# Substitutions in a minibinder against a DUF1795 domain-containing protein

The target is a DUF1795 domain-containing protein from Bacteroidota.

Target sequence: MPNNEHGTTSGFLDFPLYDLVEEGELTLNFHGQGEKKVMVIAKGENVENEIEFLQSVLSPLGVQYPNDPFILITGDQRVSFNQLIQKFEFDSLISMGISPDALGLQINAPLYYPINIANKQLIFTETITVFTAEKEKGGARPKAKQLWLSLKSFFENE

Starting binder sequence: SNYDNFPGISDERKQELIQTTADFVDAQKKYGFTKQMFINFIDTFFDEEEQEFMLLVYDELMN

Here is the predicted structure of the unmutated complex.
Amino acid sequence: MPNNEHGTTSGFLDFPLYDLVEEGELTLNFHGQGEKKVMVIAKGENVENEIEFLQSVLSPLGVQYPNDPFILITGDQRVSFNQLIQKFEFDSLISMGISPDALGLQINAPLYYPINIANKQLIFTETITVFTAEKEKGGARPKAKQLWLSLKSFFENE
Amino acid sequence: SNYDNFPGISDERKQELIQTTADFVDAQKKYGFTKQMFINFIDTFFDEEEQEFMLLVYDELMN
Repeated sequence: MPNNEHGTTSGFLDFPLYDLVEEGELTLNFHGQGEKKVMVIAKGENVENEIEFLQSVLSPLGVQYPNDPFILITGDQRVSFNQLIQKFEFDSLISMGISPDALGLQINAPLYYPINIANKQLIFTETITVFTAEKEKGGARPKAKQLWLSLKSFFENE
Repeated sequence: SNYDNFPGISDERKQELIQTTADFVDAQKKYGFTKQMFINFIDTFFDEEEQEFMLLVYDELMN
């Protein structure tokens, strides 16, 4: 018999729905099945739009959402590298707009250049809005070109 | 050929774009990509003139 109820108010019905939404928010910030052991973390506020952008980036690299990658949209929540490796199994990490310091890593990692830490390959890039703002401006897209070439090299699967 | 009508794209860059498009077409066989996914890809990473060029290349490779 479940006996962990804290009363029978409508707040508790809302609380389980709110808890599901909070779990959904954690799940909404975490997406995919990670079958290829690829983790993508990105700063963002609109999970649907951010995932759509990431699909357009990852698909041509052979990484098909939802099965292949883990995707985490971090909003205002801070997530450490240690939390990621404890909770998820991945061999590579793409961090879009989240610095090494924000992940609790005390390293100098130039943007767009892969590094190896704890037997994982990491690459740090600019945030998604840099690329979408460049597109909205029109004309040349040097940032998008840099992203594509860097990620293509990162995956080694041309 | 149709490839000569893109003055904003250097010959060297055209070779890169052709190879990129060919790589996508090869991946299409492996992963089941669609033309719409190609359109989304070039929209994401390439400027408007490059997109027009790459669509011509894509259509020729798919014939």

All structures here are computed, and every statement about binding is a prediction drawn from a modelled interface, not a measurement.

## D43Q

The first candidate carries D43Q, and its predicted binding is much weaker than that of the starting design. In the binder's second helix, D43 forms a salt bridge with target K135 and a backbone hydrogen bond to target R141. The variant cannot be placed reliably on the target. Glutamine has no charge, so losing the salt bridge is a likely cause. The starting sequence remains the working design.

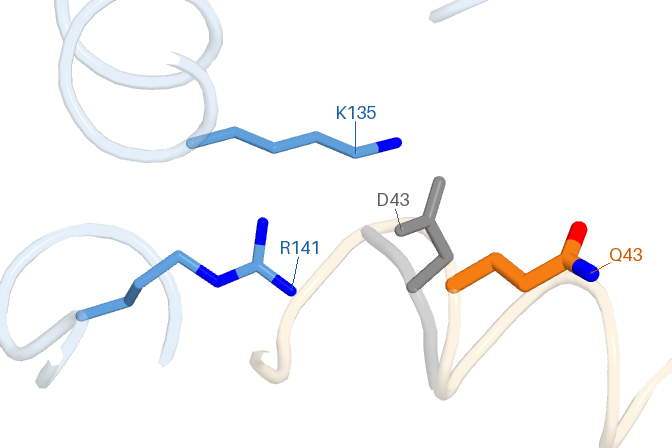
D43Q near target K135 and R141, with the old side chain in gray, the new one in orange and target residues in blue. Only one of the repeated predictions is pictured each time, with dashes for its possible hydrogen bonds; only those that persist from model to model count as bonds in the text.

## R13K

With R13K, predicted binding stays level. Arginine and lysine at this first-helix position both put a positive charge close to target K145, so the local chemistry changes little. R13 is retained.

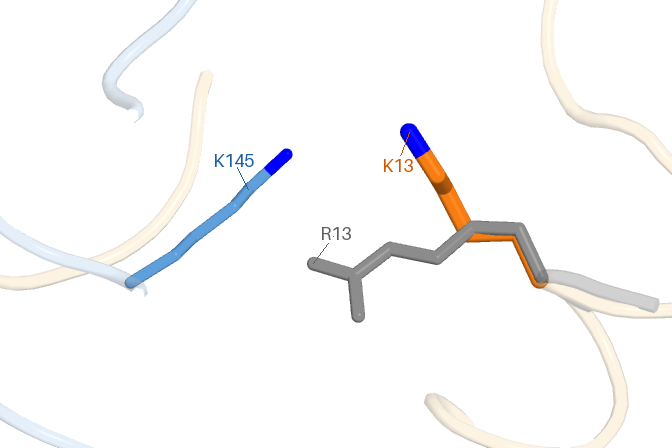
R13K beside target K145.

## Q51E

Computationally, the binder carrying Q51E compares very unfavorably with the working design. Q51, in the third helix, only grazes target R141, and the glutamate variant has no dependable bound arrangement. An acid near an arginine might seem attractive, and so light an original contact does not explain the loss.

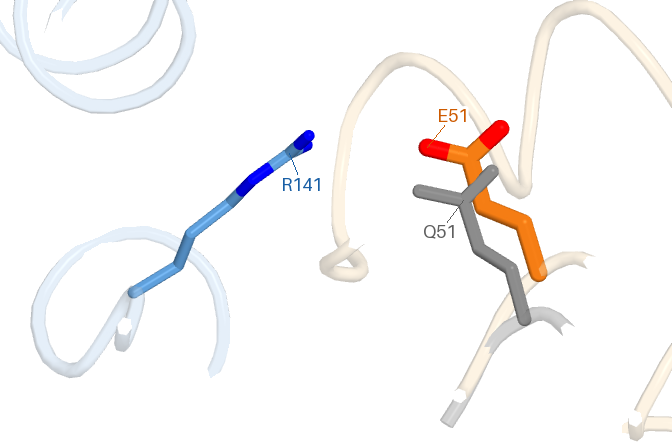
Q51E beside target R141.

## F41H

F41H is predicted to be highly detrimental to binding. F41, in the second helix, rests against target P60 and W148, and with histidine the model finds no trustworthy placement. A smaller, more polar ring probably suits these nonpolar surfaces poorly.

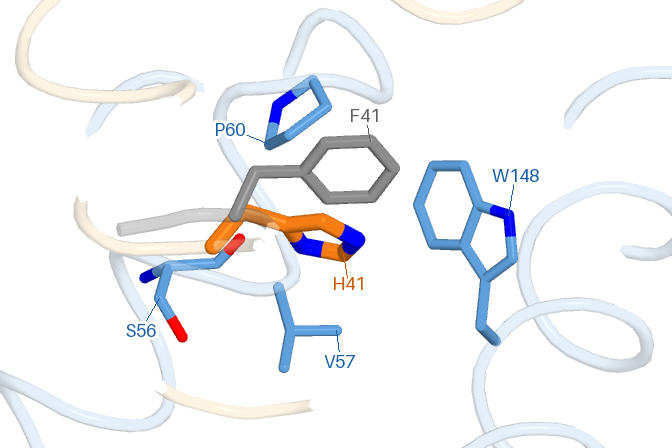
F41H among target S56, V57, P60 and W148.

## F41M

The computed outcome of F41M is a loss, though a less severe one than with histidine. The binder's position again becomes uncertain. Methionine is hydrophobic but flexible, and may not replace the flat face that phenylalanine offers target P60 and W148.

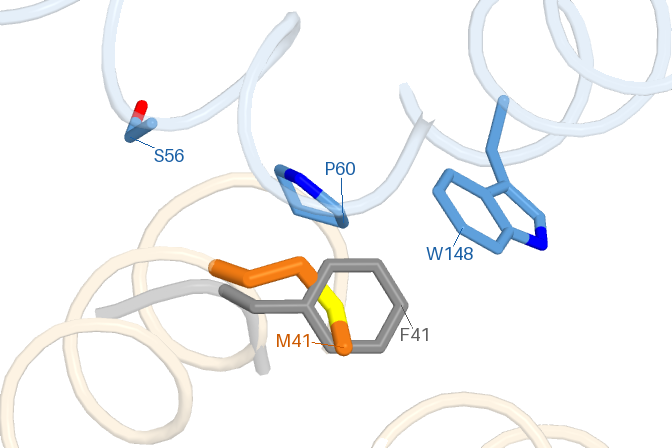
F41M with target S56, P60 and W148.

## F41Y

In the F41Y variant, the binder's predicted hold on the target is far weaker. Tyrosine keeps the ring and adds only a hydroxyl, yet no reliable complex emerges. The site by target P60 and W148 may lack room or a hydrogen-bonding partner for that group. F41 stays.

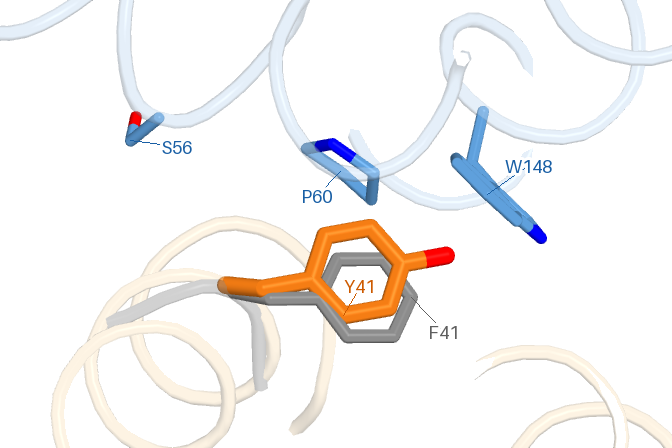
F41Y, laid onto the earlier design's pose, with target S56, P60 and W148.

## A27K

The A27K variant is predicted to bind much more strongly than the working design. A27, in the first helix, makes no lasting contact with the target, whereas lysine donates a hydrogen bond to the backbone of target P60. Its length apparently bridges a gap that alanine cannot. A27K enters the working design.

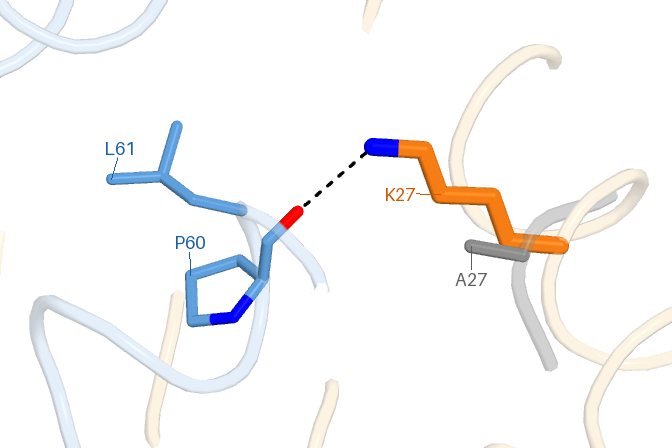
A27K beside target P60 and L61.

## K27S

Given K27S, predicted binding drops sharply. Serine loses the hydrogen bond to target P60 and, like alanine, keeps no consistent contact. Binder Y31 gains contact with target G62, and binder F33 with target S59 and Q64, without making up the difference. Reach, more than polarity alone, seems to matter here, and K27 is kept.

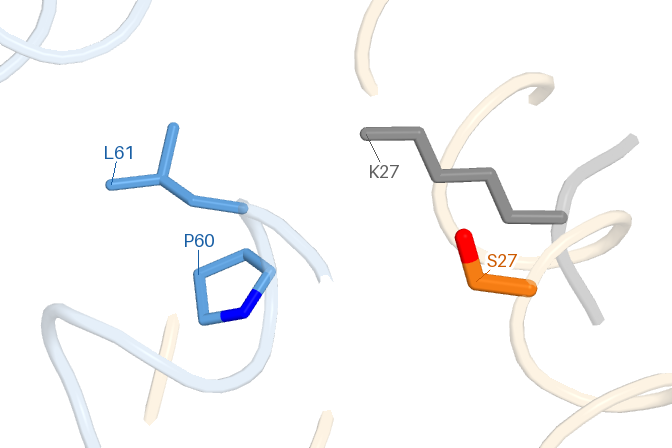
K27S beside target P60 and L61.

## F46E

In the model, the binder carrying F46E fares far worse than the working design. F46 lies in the loop after the second helix and makes a backbone hydrogen bond to target R141. Glutamate could in principle keep that bond, but the variant has no credible docked position. The aromatic side chain may support the loop's shape, although the contacts do not establish this.

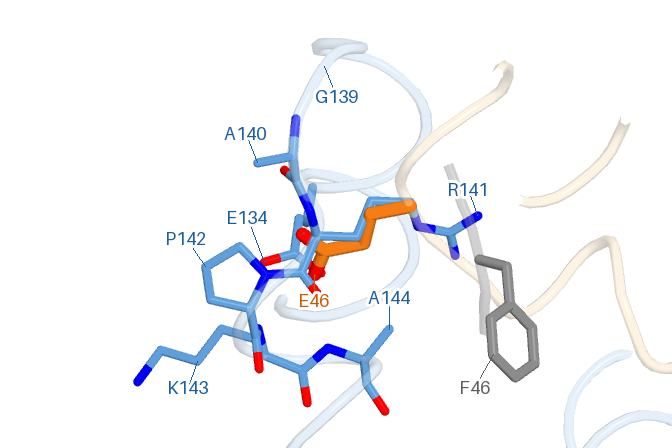
F46E, laid onto the earlier design's pose, near target E134 and the stretch from G139 to A144.

## D47R

Applied to this binder, D47R is predicted to harm binding. In the same loop, D47 lies against target R141, while arginine leans on target G139 instead. Binder F33 also gains contact with target S59. Bringing a positive charge near R141 plausibly accounts for the loss, and D47 remains.

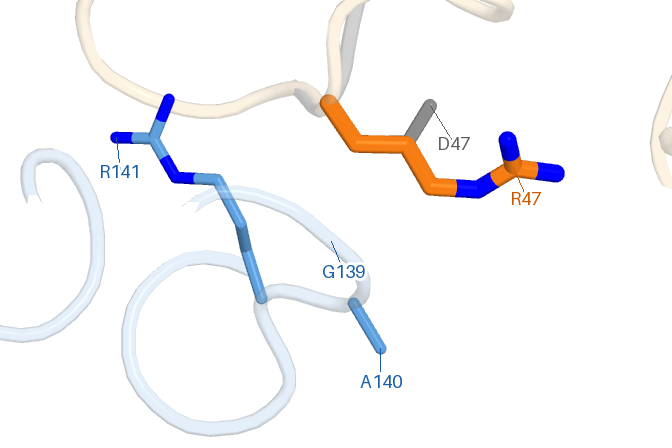
D47R beside target G139, A140 and R141.

## R13E

The predicted result of R13E is a loss. R13 touches target K145 despite their like charges, and glutamate forms no stable contact in its place. Binder D23 also loses its salt bridge with target K152, and binder T44 gives up its hydrogen bond to target S56 while gaining contact with target F53. Since lysine is tolerated, a long basic side chain may help seat the helix. R13 stays.

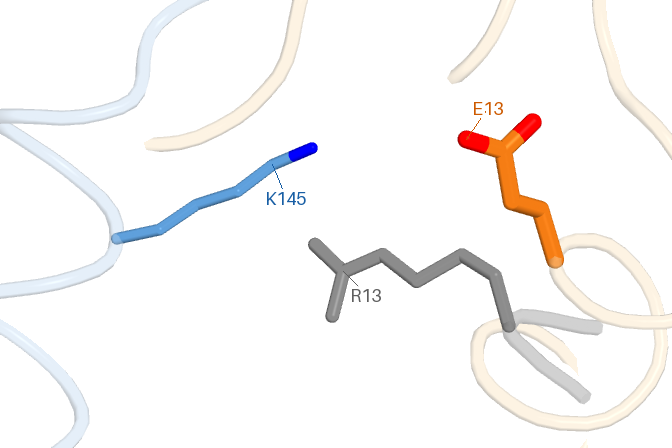
R13E beside target K145.

## M37Y

With M37Y, the binder's modelled grip is weaker. M37, in the second helix, brushes target S59 and Q64, and tyrosine brushes only S59. Binder Y31 gains contact with target G62, but binder R13 no longer rests on target K145. The bulkier ring may shift the binder without adding useful contact of its own, and it is not adopted.

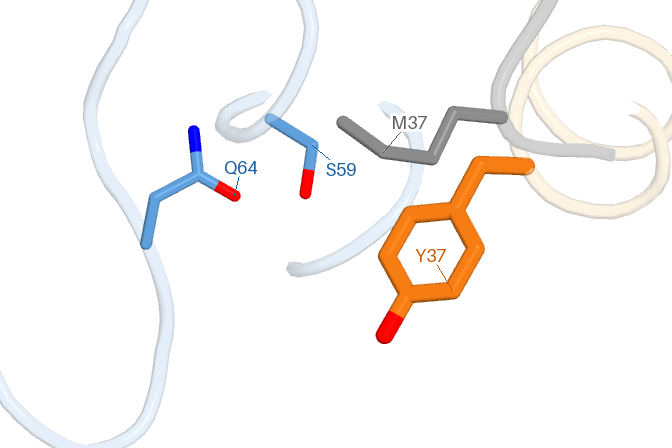
M37Y near target S59 and Q64.

## F33L

For the F33L variant, predicted binding is stronger than that of the working design. In the loop between the first two helices, F33 only skims target S59, P60, G62 and Q64, whereas leucine settles against Q64.

Other contacts rearrange. Binder K27 trades its hydrogen bond for close contact with target P60 and L61, binder Y31 meets target G62, and binder T44 loses its packing against target S56. The smaller side chain may let this end of the binder fit more snugly. F33L is carried forward alongside A27K.

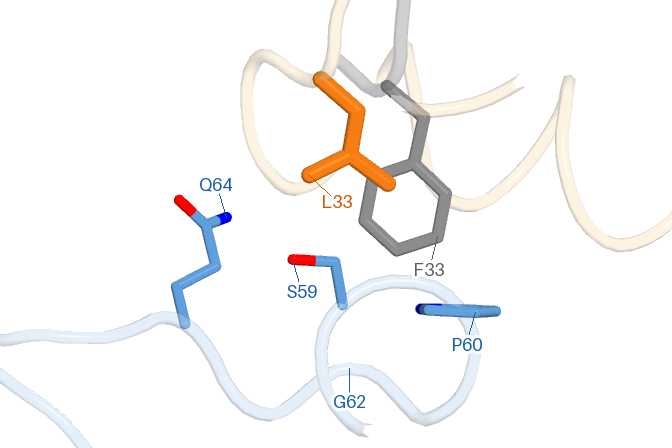
F33L among target S59, P60, G62 and Q64.

## E48D

Computed binding holds steady with E48D. Neither acid at this third-helix position makes a persistent target contact, so shortening the side chain has little to disturb. E48 is retained.

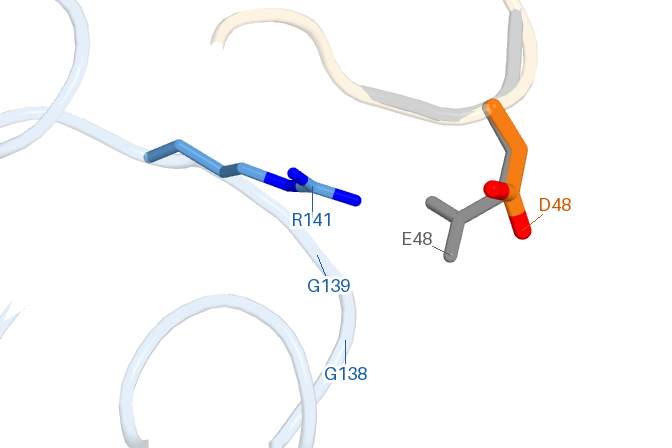
E48D with target G138, G139 and R141.

## T20D

Computationally, the binder carrying T20D compares favorably with the working design. T20, in the first helix, is by now only in glancing contact with target W148. Aspartate lies against that tryptophan, hydrogen-bonds to it and forms a salt bridge with target K152. Binder Y31 also gains a hydrogen bond to target K36. A carboxylate seems well suited to a site offering both an indole NH and a lysine charge. T20D joins the working design.

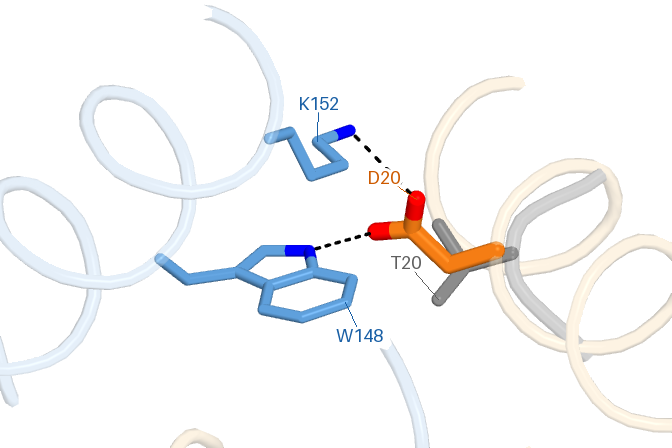
T20D beside target W148 and K152.

## F41L

F41L is predicted to be very damaging to binding. Leucine still contacts target P60 and W148, as phenylalanine does. However, binder D20 loses its packing against W148, and binder K27 its packing against target P60 and G62. Taken with histidine, methionine and tyrosine, this suggests that the site needs phenylalanine's particular size, flatness and nonpolar character. F41 is kept.

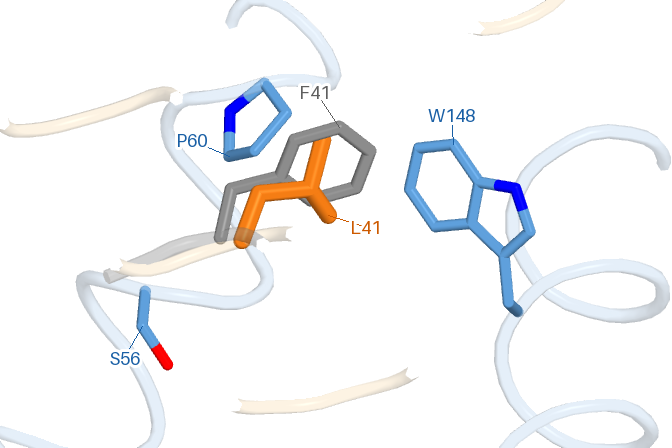
F41L with target S56, P60 and W148.

## D47Q

The modelled outcome of D47Q is essentially no change. D47 makes only faint contact with target G139 and R141 in this design. Glutamine sits against G139, while binder Y31 loses its hydrogen bond to target K36. The position apparently tolerates a neutral residue better than it does arginine in the earlier design. D47 stays.

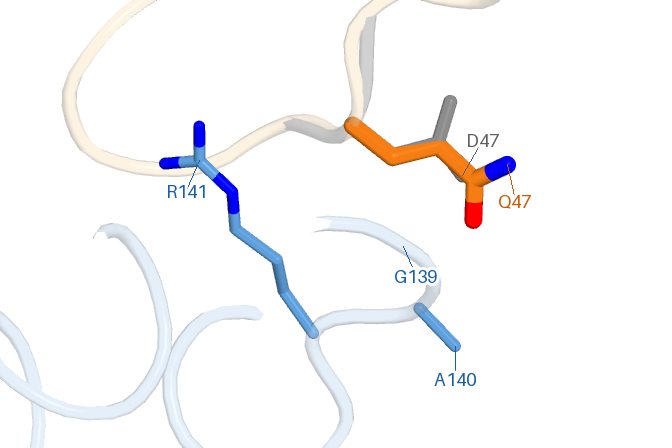
D47Q beside target G139, A140 and R141.

## The resulting design

The best design combines T20D, A27K and F33L. It is predicted to bind far better than the starting design, and its interface is modelled with confidence.

Final binder sequence: SNYDNFPGISDERKQELIQDTADFVDKQKKYGLTKQMFINFIDTFFDEEEQEFMLLVYDELMN

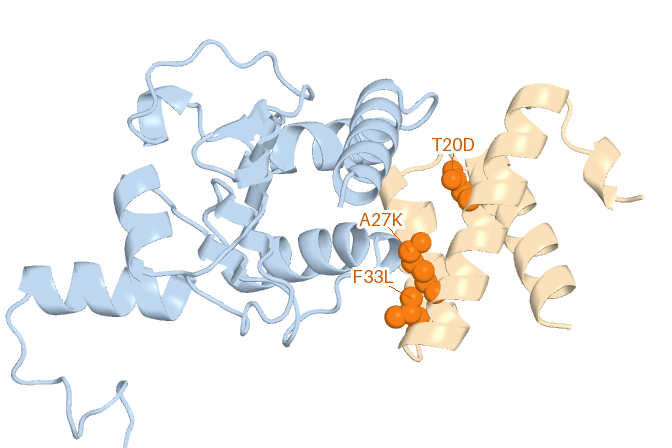
The whole final complex, with the target in pale blue, the binder in pale orange and the side chains changed by T20D, A27K and F33L as orange spheres.

## What the target wants from a binder

The predictions favor a hydrophobic center built on three binder phenylalanines. F41 spans target P60 and W148, F24 meets P60, and F45 covers V57, A144, L147 and W148. Of these, only F41 is varied, and all four replacements lower predicted binding.

Around that center, they favor acids facing target lysines: binder D43 with K135, and binder D20 with K152 and neighboring W148. Binder D43, T44 and F46 make backbone hydrogen bonds to target R141, and T44 also engages target F53 and S56. Along target P60 to Q64, the models prefer a long lysine at binder position 27 and leucine over phenylalanine at 33, with binder Y31 contacting target G62, Q64 and K36.

The predictions disfavor neutralizing binder D43, shortening K27, and placing arginine at 47 or tyrosine at 37. They also disfavor glutamate at 13, 46 or 51, so a nearby basic target residue is not sufficient reason to add an acid. R13K, E48D and D47Q are tolerated but bring no predicted gain.